# Fitting a helical minibinder to a Chryseobacterium sorting-domain protein

A methionine sits on a strand near the C-terminus of this target, with both helices of the starting binder resting against it. Around it lie valine, isoleucine and lysine side chains, and farther along are loops rich in serine and threonine. The target is a secretion system C-terminal sorting domain-containing protein from the Chryseobacterium group, possibly shown only in part, and the minibinder has 73 residues. All structures and binding changes here are computed from modeled interfaces rather than measured.

Target sequence: MSAQTVFTQWNFDASPSPVATSTGVGTITLIGGVVENTQTTGTTACNCPYVNGNPNTGKAYTTKTYPAQDTASGTAGIQFSVSTVGVSAISASVDVYGSNTASKYVQVQYTTDGSTWINVTATPTSLAPSTWSTVATNLPATAGNNANFALRVVSVFDPANNTSYSAIGTTSTYASGGALRFDNVTVYNGTLAVSDVNGTKVNLVKNTNVGNAILFGAKANVLIVNVNGQVVKSAAVTDGTSLDVSSLAKGMYIVTGSVNGEKVSQKIIKN

Starting binder: NSEDEADRERYSALVDQYERLERELRRVQRRSRNRSSAGRRQDRREIERLLEQLDELEDEMEEVFDRLLDQLQ

Structure prediction before any mutation:
Amino acid sequence: MSAQTVFTQWNFDASPSPVATSTGVGTITLIGGVVENTQTTGTTACNCPYVNGNPNTGKAYTTKTYPAQDTASGTAGIQFSVSTVGVSAISASVDVYGSNTASKYVQVQYTTDGSTWINVTATPTSLAPSTWSTVATNLPATAGNNANFALRVVSVFDPANNTSYSAIGTTSTYASGGALRFDNVTVYNGTLAVSDVNGTKVNLVKNTNVGNAILFGAKANVLIVNVNGQVVKSAAVTDGTSLDVSSLAKGMYIVTGSVNGEKVSQKIIKN
Amino acid sequence: NSEDEADRERYSALVDQYERLERELRRVQRRSRNRSSAGRRQDRREIERLLEQLDELEDEMEEVFDRLLDQLQ
Repeated sequence: MSAQTVFTQWNFDASPSPVATSTGVGTITLIGGVVENTQTTGTTACNCPYVNGNPNTGKAYTTKTYPAQDTASGTAGIQFSVSTVGVSAISASVDVYGSNTASKYVQVQYTTDGSTWINVTATPTSLAPSTWSTVATNLPATAGNNANFALRVVSVFDPANNTSYSAIGTTSTYASGGALRFDNVTVYNGTLAVSDVNGTKVNLVKNTNVGNAILFGAKANVLIVNVNGQVVKSAAVTDGTSLDVSSLAKGMYIVTGSVNGEKVSQKIIKN
Repeated sequence: NSEDEADRERYSALVDQYERLERELRRVQRRSRNRSSAGRRQDRREIERLLEQLDELEDEMEEVFDRLLDQLQ
């Protein structure tokens, strides 16, 4: 039986300061020129830098000002410093989401000495449009009982070329102004079950910017829900289905379904 | 209530703004296909700016959209 407990967590709902830990003690540092994402459009609609979290309720921490294209891979992001003094077995989990022009690839890393950073996964995590990705890992014994322990998430080049960033959006171009969001950053006392390590979300909808058709990448019975909560379309779909939505009014919709027993919801924008 | 009404009005305004930026983006993309190298570089910078603005609008729309859906539950 796995016996892990939350040791330190940021769920970004803490009061009075959402960047304070919700559980335990730790500090956030933005690195490599990254700053809090304060909206520049002049509206109060976005509660930036604390936007919708994972799940679709609660808050996440949103950041901007990542490196210019072709530069500074693996240097810019967010660091979570947590002393693990008094705790012998450590595991961790981080939720990451990005806007369409943000780097498609991120690397979660840890340090045990404050200066040497070790990748949590063998290859960078690939982010998908309108989709949260969870990166979880057990950490070596040296991460326990350690005043210098920290996690970080950094943007990295596309591993196919190692020279440039790729954008998250399938029709988008990387831009330094793209945003990355973080939520449910957790350091556990104890180990995670093997099936929980490096979990990824299933991508139900392939195209979040929708013209006349939604393209699906999984088998599901889907509902399409408008801003008023009304189901405006339902269908049985599979990987490769193209569902005609030319009759839908422009605006945002939720596409929801069940994939392999798990509920999935994705936001789309209909043009 | 008055917050519901404000959110619906703002959502509608955000959709209109998104449509305007989407049209501008497509116009610049079409123009760029027929321009010199210098013109294409200028258009590439404008396209990047428009994409960043669209990302910001999507965040705002998502926040308002979720509040409107919560009101129905």

That methionine is the target's Met252. The binder's second helix makes most of the contacts, while the first contributes Tyr11, Val15, Tyr18 and Glu19, among others. Each mutant is compared with the parent sequence, meaning the best design up to that point.

## 1. E62D/L69D

The complex formed with the binder bearing E62D/L69D is likely looser than with the parent sequence. The binder's Glu62 forms salt bridges with the target's Arg181 and Lys267 and lies against Met252, while its Leu69 rests on the target's Val227 and Ile254.

The mutant cannot be placed reliably, so we have no new contacts to read. Aspartate shortens the reach at 62 and brings charge to a hydrophobic patch at 69, and either could be responsible. Neither replacement is kept.

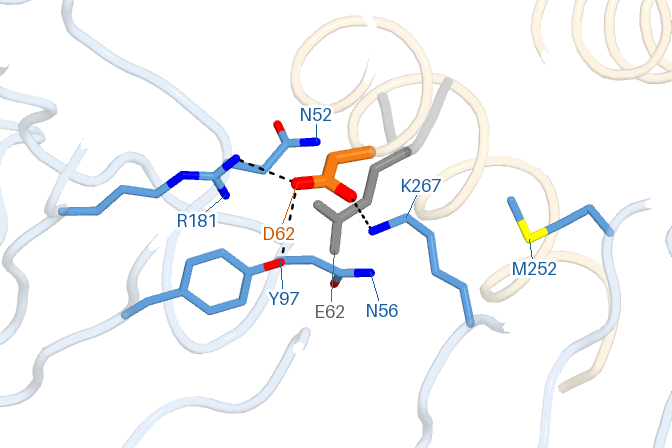
E62D, with the old side chain in gray, the new one in orange and target residues, including Arg181, Met252 and Lys267, in blue. Only one of the repeated predictions is pictured each time, with dashes for its possible hydrogen bonds; the description keeps to bonds found in a majority of the models.

## 2. D59M

Introduced into the parent sequence, D59M produces a large predicted gain in binding. The binder gives up the salt bridge from Asp59 to the target's Arg181, and the methionine only grazes Asn37, Thr62, Ala179 and Arg181. Elsewhere, the binder's Asp55 engages the target's Asn100 and its Met61 reaches Ile269, while its Tyr18 loses a hydrogen bond and its Leu69 leaves Ile254.

These contacts hardly account for so large a gain. Perhaps a flexible, uncharged side chain seats the helix better than a carboxylate that must shed its water. D59M joins the parent sequence.

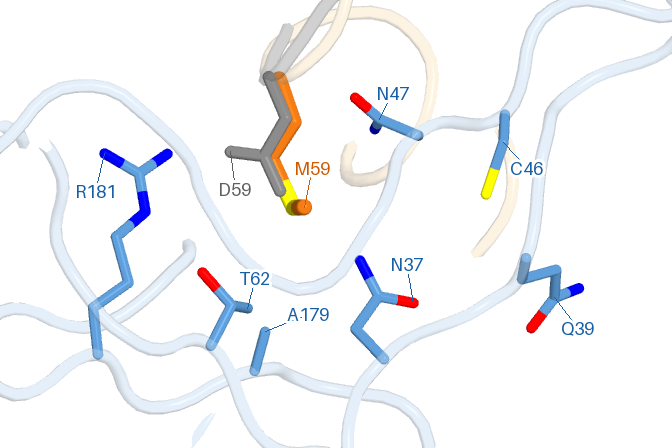
D59M with the target's Asn37, Thr62, Ala179 and Arg181.

## 3. Q17F

With Q17F, the binder's predicted hold on the target is neither tighter nor looser. Gln17, on the first helix, has no persistent contact, and phenylalanine merely brushes the target's Thr41, which loses a hydrogen bond from the binder's Glu60. The ring seems to find too little surface to bury, and Gln17 stays.

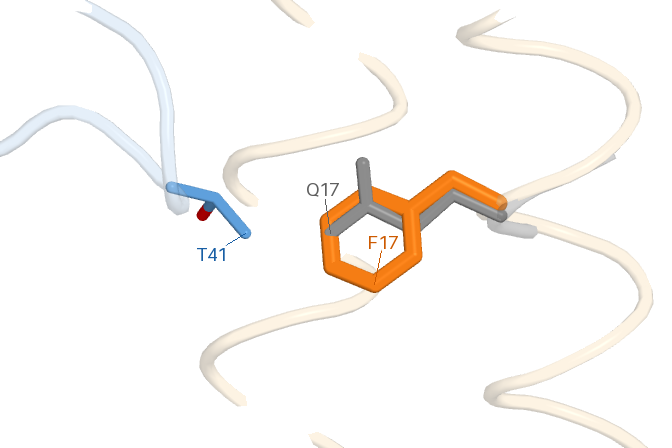
Q17F beside the target's Thr41.

## 4. F65E

When F65E is modeled, the complex is strongly destabilized. The binder's Phe65 nestles among the target's Asn226, Val227, Met252, Tyr253, Ile254 and Lys267. Glutamate retains contact with Ile254 and forms a salt bridge to Lys267, but the binder shifts, and its Tyr11 loses both its packing against Met252 and its hydrogen bond to that backbone.

I read this as a largely nonpolar hollow where an ion pair is a poor substitute for a buried ring. Phe65 is retained.

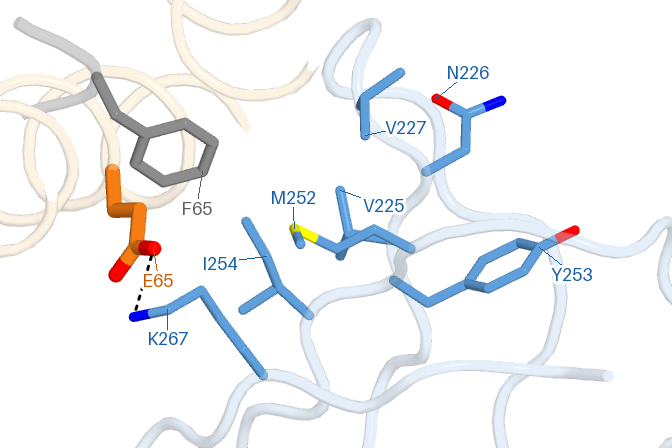
F65E among the target's Val227, Met252, Ile254 and Lys267.

## 5. E58Q

The complex with the binder bearing E58Q is likely tighter than with the parent sequence. Like the glutamate, Gln58 hydrogen-bonds to the target's Asn100 and lies against Ile269, and it adds a hydrogen bond to Ser130. The binder's Glu63 also picks up the target's Val51, although Glu52 lets go of Gly177 and Glu62 loses its salt bridge to Lys267.

An amide can donate as well as accept hydrogen bonds and is cheaper to bury than a carboxylate, which plausibly suits these uncharged neighbors. E58Q is carried forward.

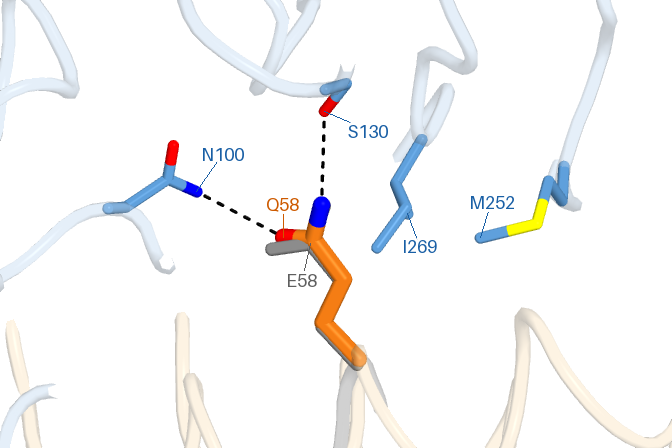
E58Q with the target's Asn100, Ser130 and Ile269.

## 6. D55Q

In the parent sequence, D55Q produces a large predicted loss in binding. The binder's Asp55 fits closely against a target loop, hydrogen-bonding to Ser99 and Thr101 and to the backbone of Asn100 and Thr101.

The mutant has no dependable modeled position. A short carboxylate is well made to gather a loop's hydroxyl and backbone NH groups, and glutamine probably overshoots them as well as lacking the charge. Asp55 stays.

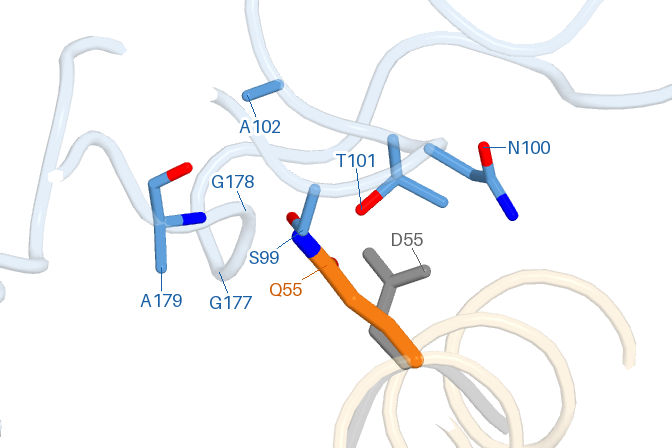
D55Q, laid onto the earlier design's pose, with the target's Ser99, Asn100 and Thr101.

## 7. M59N/V64Q

With M59N/V64Q, the binder's predicted hold is much looser. In the parent sequence, its Met59 now leans on the target's Ala179, while its Val64 has no lasting target contact. Again, no trustworthy arrangement of the complex emerges.

Asparagine returns a short polar group to 59, which would fit the earlier preference for methionine over aspartate. But replacing Val64 might disturb packing within the binder, so the blame cannot be assigned. Both replacements are dropped.

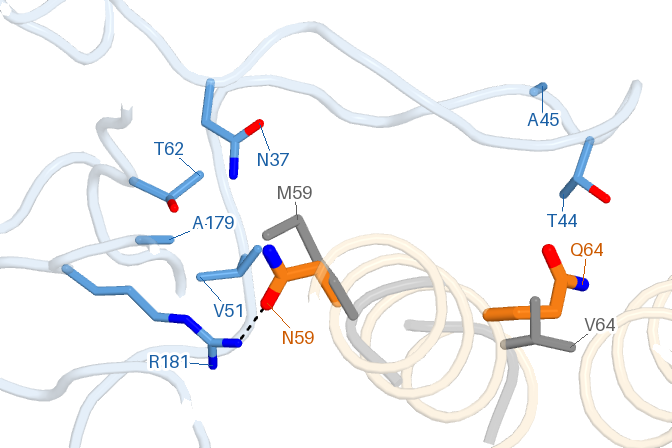
M59N/V64Q, with target residues including Val51, Ala179 and Arg181.

## 8. L51E/E52L

When L51E/E52L is modeled, the complex is stabilized. The binder's Leu51 only skims the target's Thr101, Ser172 and Thr173, whereas Glu51 settles against Ser172 and Thr173 and hydrogen-bonds to the latter's side chain and backbone. Next door, the binder's Glu52 has no stable partner, whereas Leu52 covers the target's Ala175 and Gly177.

The exchange appears to match each side chain to its surroundings: carboxylate toward hydroxyls, leucine toward a small, flat surface. The binder also gains contacts from Glu48 to Ala175, Met59 to Val51 and Asp66 to Asn56, and loses the salt bridge from Glu56 to the target's Lys64. Neither replacement can be credited alone, and both enter the parent sequence.

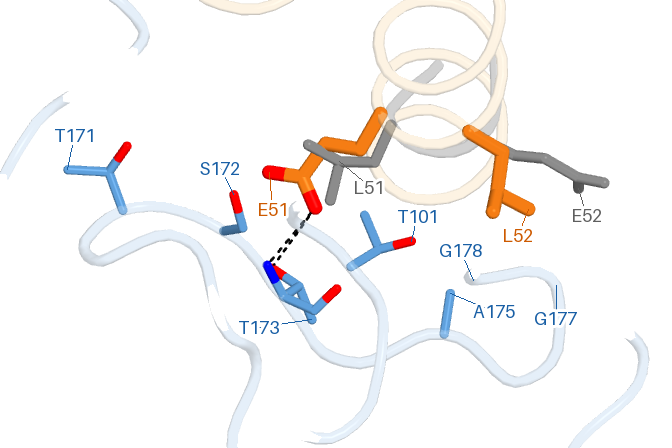
L51E/E52L with the target's Ser172, Thr173, Ala175 and Gly177.

## 9. E60Q

The complex with the binder bearing E60Q is likely no different in stability from that with the parent sequence. The binder's Glu60 just reaches the target's Thr41, and glutamine makes equally faint contact with Gln39, Thr41 and Thr44. Unlike at 58, the amide finds no firm partner, which may explain the indifference. Glu60 remains.

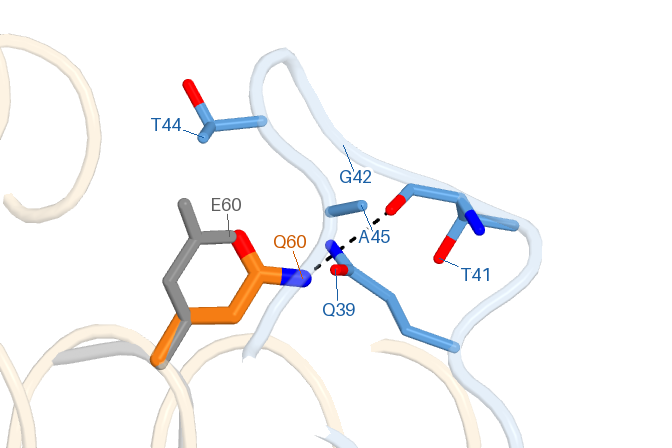
E60Q near the target's Gln39, Thr41 and Thr44.

## 10. F65R

Introducing F65R produces a large predicted loss in binding. The ring's contacts around the target's Val227, Met252 and Ile254 disappear, and in the displaced binder the arginine only glances off Ser130. The binder's Tyr11 comes away from Val227 and the Met252 backbone, and its Val15 from Lys250.

Either charge at 65 thus moves the binder, suggesting that hydrophobic burial here helps position both helices. The parent sequence keeps Phe65.

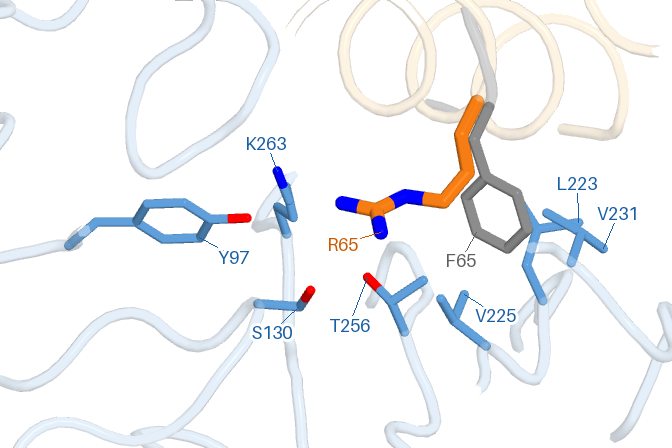
F65R, with the old binder laid onto the new pose, and target residues including Tyr97, Ser130 and Val225.

## 11. E48T

E48T leaves the binder's predicted hold essentially unchanged. Its Glu48 lies against the target's Ala175, which the shorter threonine scarcely reaches. This contact at the edge of the interface seems to be worth little, and the replacement is not adopted.

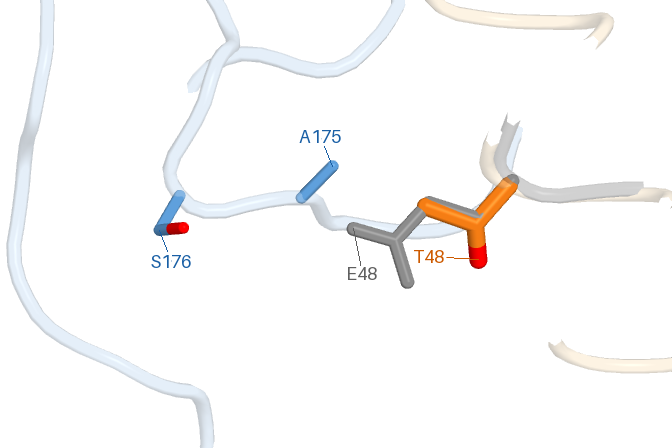
E48T beside the target's Ala175 and Ser176.

## 12. V15I/E60Q

When V15I/E60Q is modeled, the stability of the complex is largely unaffected. The binder's Ile15 meets the target's Lys250 and Gly251 just as valine does, so the extra carbon finds no new partner. At 60, a marginal contact with the target's Thr41 becomes a marginal one with Thr43, consistent with the result for E60Q alone. Neither is kept.

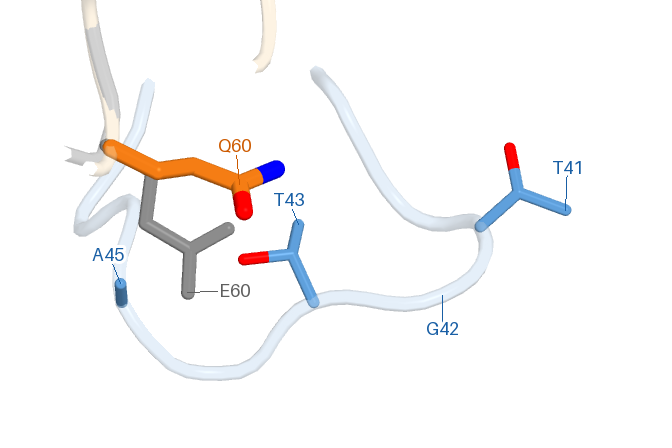
E60Q with the target's Thr41 and Thr43.

## 13. V15I/R23S

With V15I/R23S, the complex is likely about as tight as with the parent sequence. The binder's Ile15 again reproduces valine's contacts with the target's Lys250 and Gly251, and neither arginine nor serine at 23 engages the target consistently. A new contact from the binder's Glu56 to the target's Thr40 brings no evident benefit. The parent sequence is unchanged.

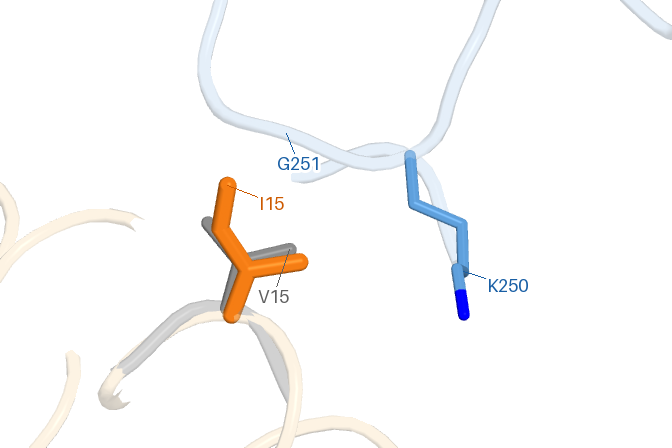
V15I with the target's Lys250 and Gly251.

## 14. L69F

Introduced into the parent sequence, L69F produces a large predicted loss in binding. The binder's Leu69 rests on the target's Val227, whereas phenylalanine lies against Val225 and Ile254. Farther away, the binder's Tyr18 loses the target's Asn271 and its Met61 loses Ile269.

Hydrophobicity alone is apparently insufficient here. The bulkier, rigid ring may compromise the fit along the rest of the interface. Leu69 stays.

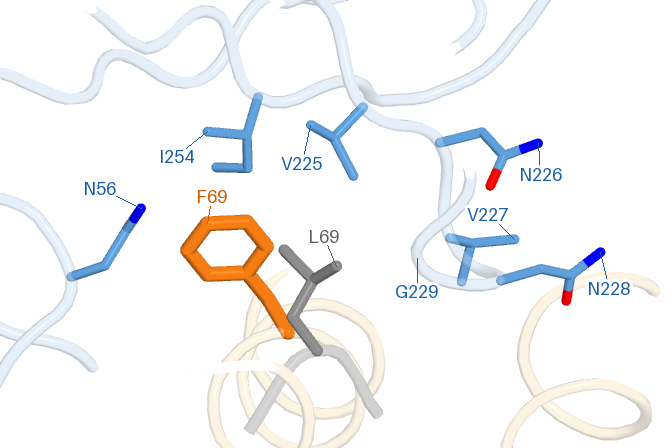
L69F with the target's Val225, Val227 and Ile254.

## What this target wants from a binder

The best design is the one from mutant 8, carrying L51E/E52L/E58Q/D59M. It has a confidently modeled interface and is predicted to bind far better than the starting binder.

Final binder: NSEDEADRERYSALVDQYERLERELRRVQRRSRNRSSAGRRQDRREIERLELQLDELQMEMEEVFDRLLDQLQ

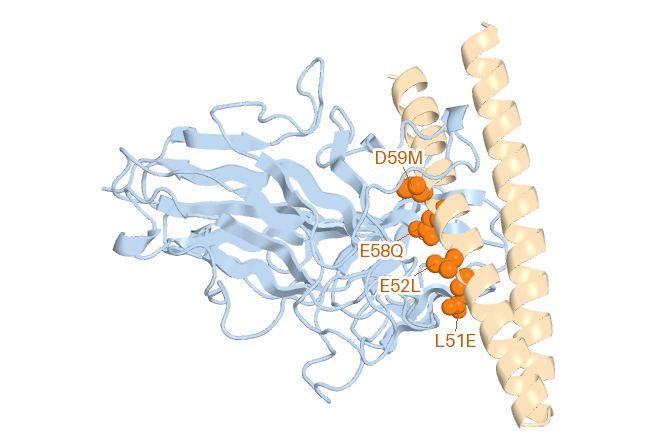
The final complex, with the target in pale blue, the binder in pale orange and side chains that differ from the start as orange spheres.

The predictions favor a hydrophobic anchor, with the binder's Phe65 among the target's Val227, Met252 and Ile254 and a leucine beside it at 69. Tyr11 and Met61 surround this anchor, though neither was varied. At 59 they favor methionine over aspartate, and in the final model it lies against the target's Gln39, Cys48, Val51 and Arg181.

Toward the polar loops, they favor a short carboxylate at 55 for the target's Ser99 and Thr101, and an amide at 58 for Asn100 and Ser130. Glu51 and Leu52 are favored as a pair, facing the target's Thr173 and its Ala175 and Gly177, respectively. The binder's Glu62 and Asp66 supply salt bridges to the target's Arg181 and Lys267, though their individual worth is untested.

The replacements tried at binder positions 15, 17, 23, 48 and 60 make little predicted difference. What the predictions argue against is charge at 65, glutamine at 55 and an aromatic ring at 69, along with the combinations E62D/L69D and M59N/V64Q.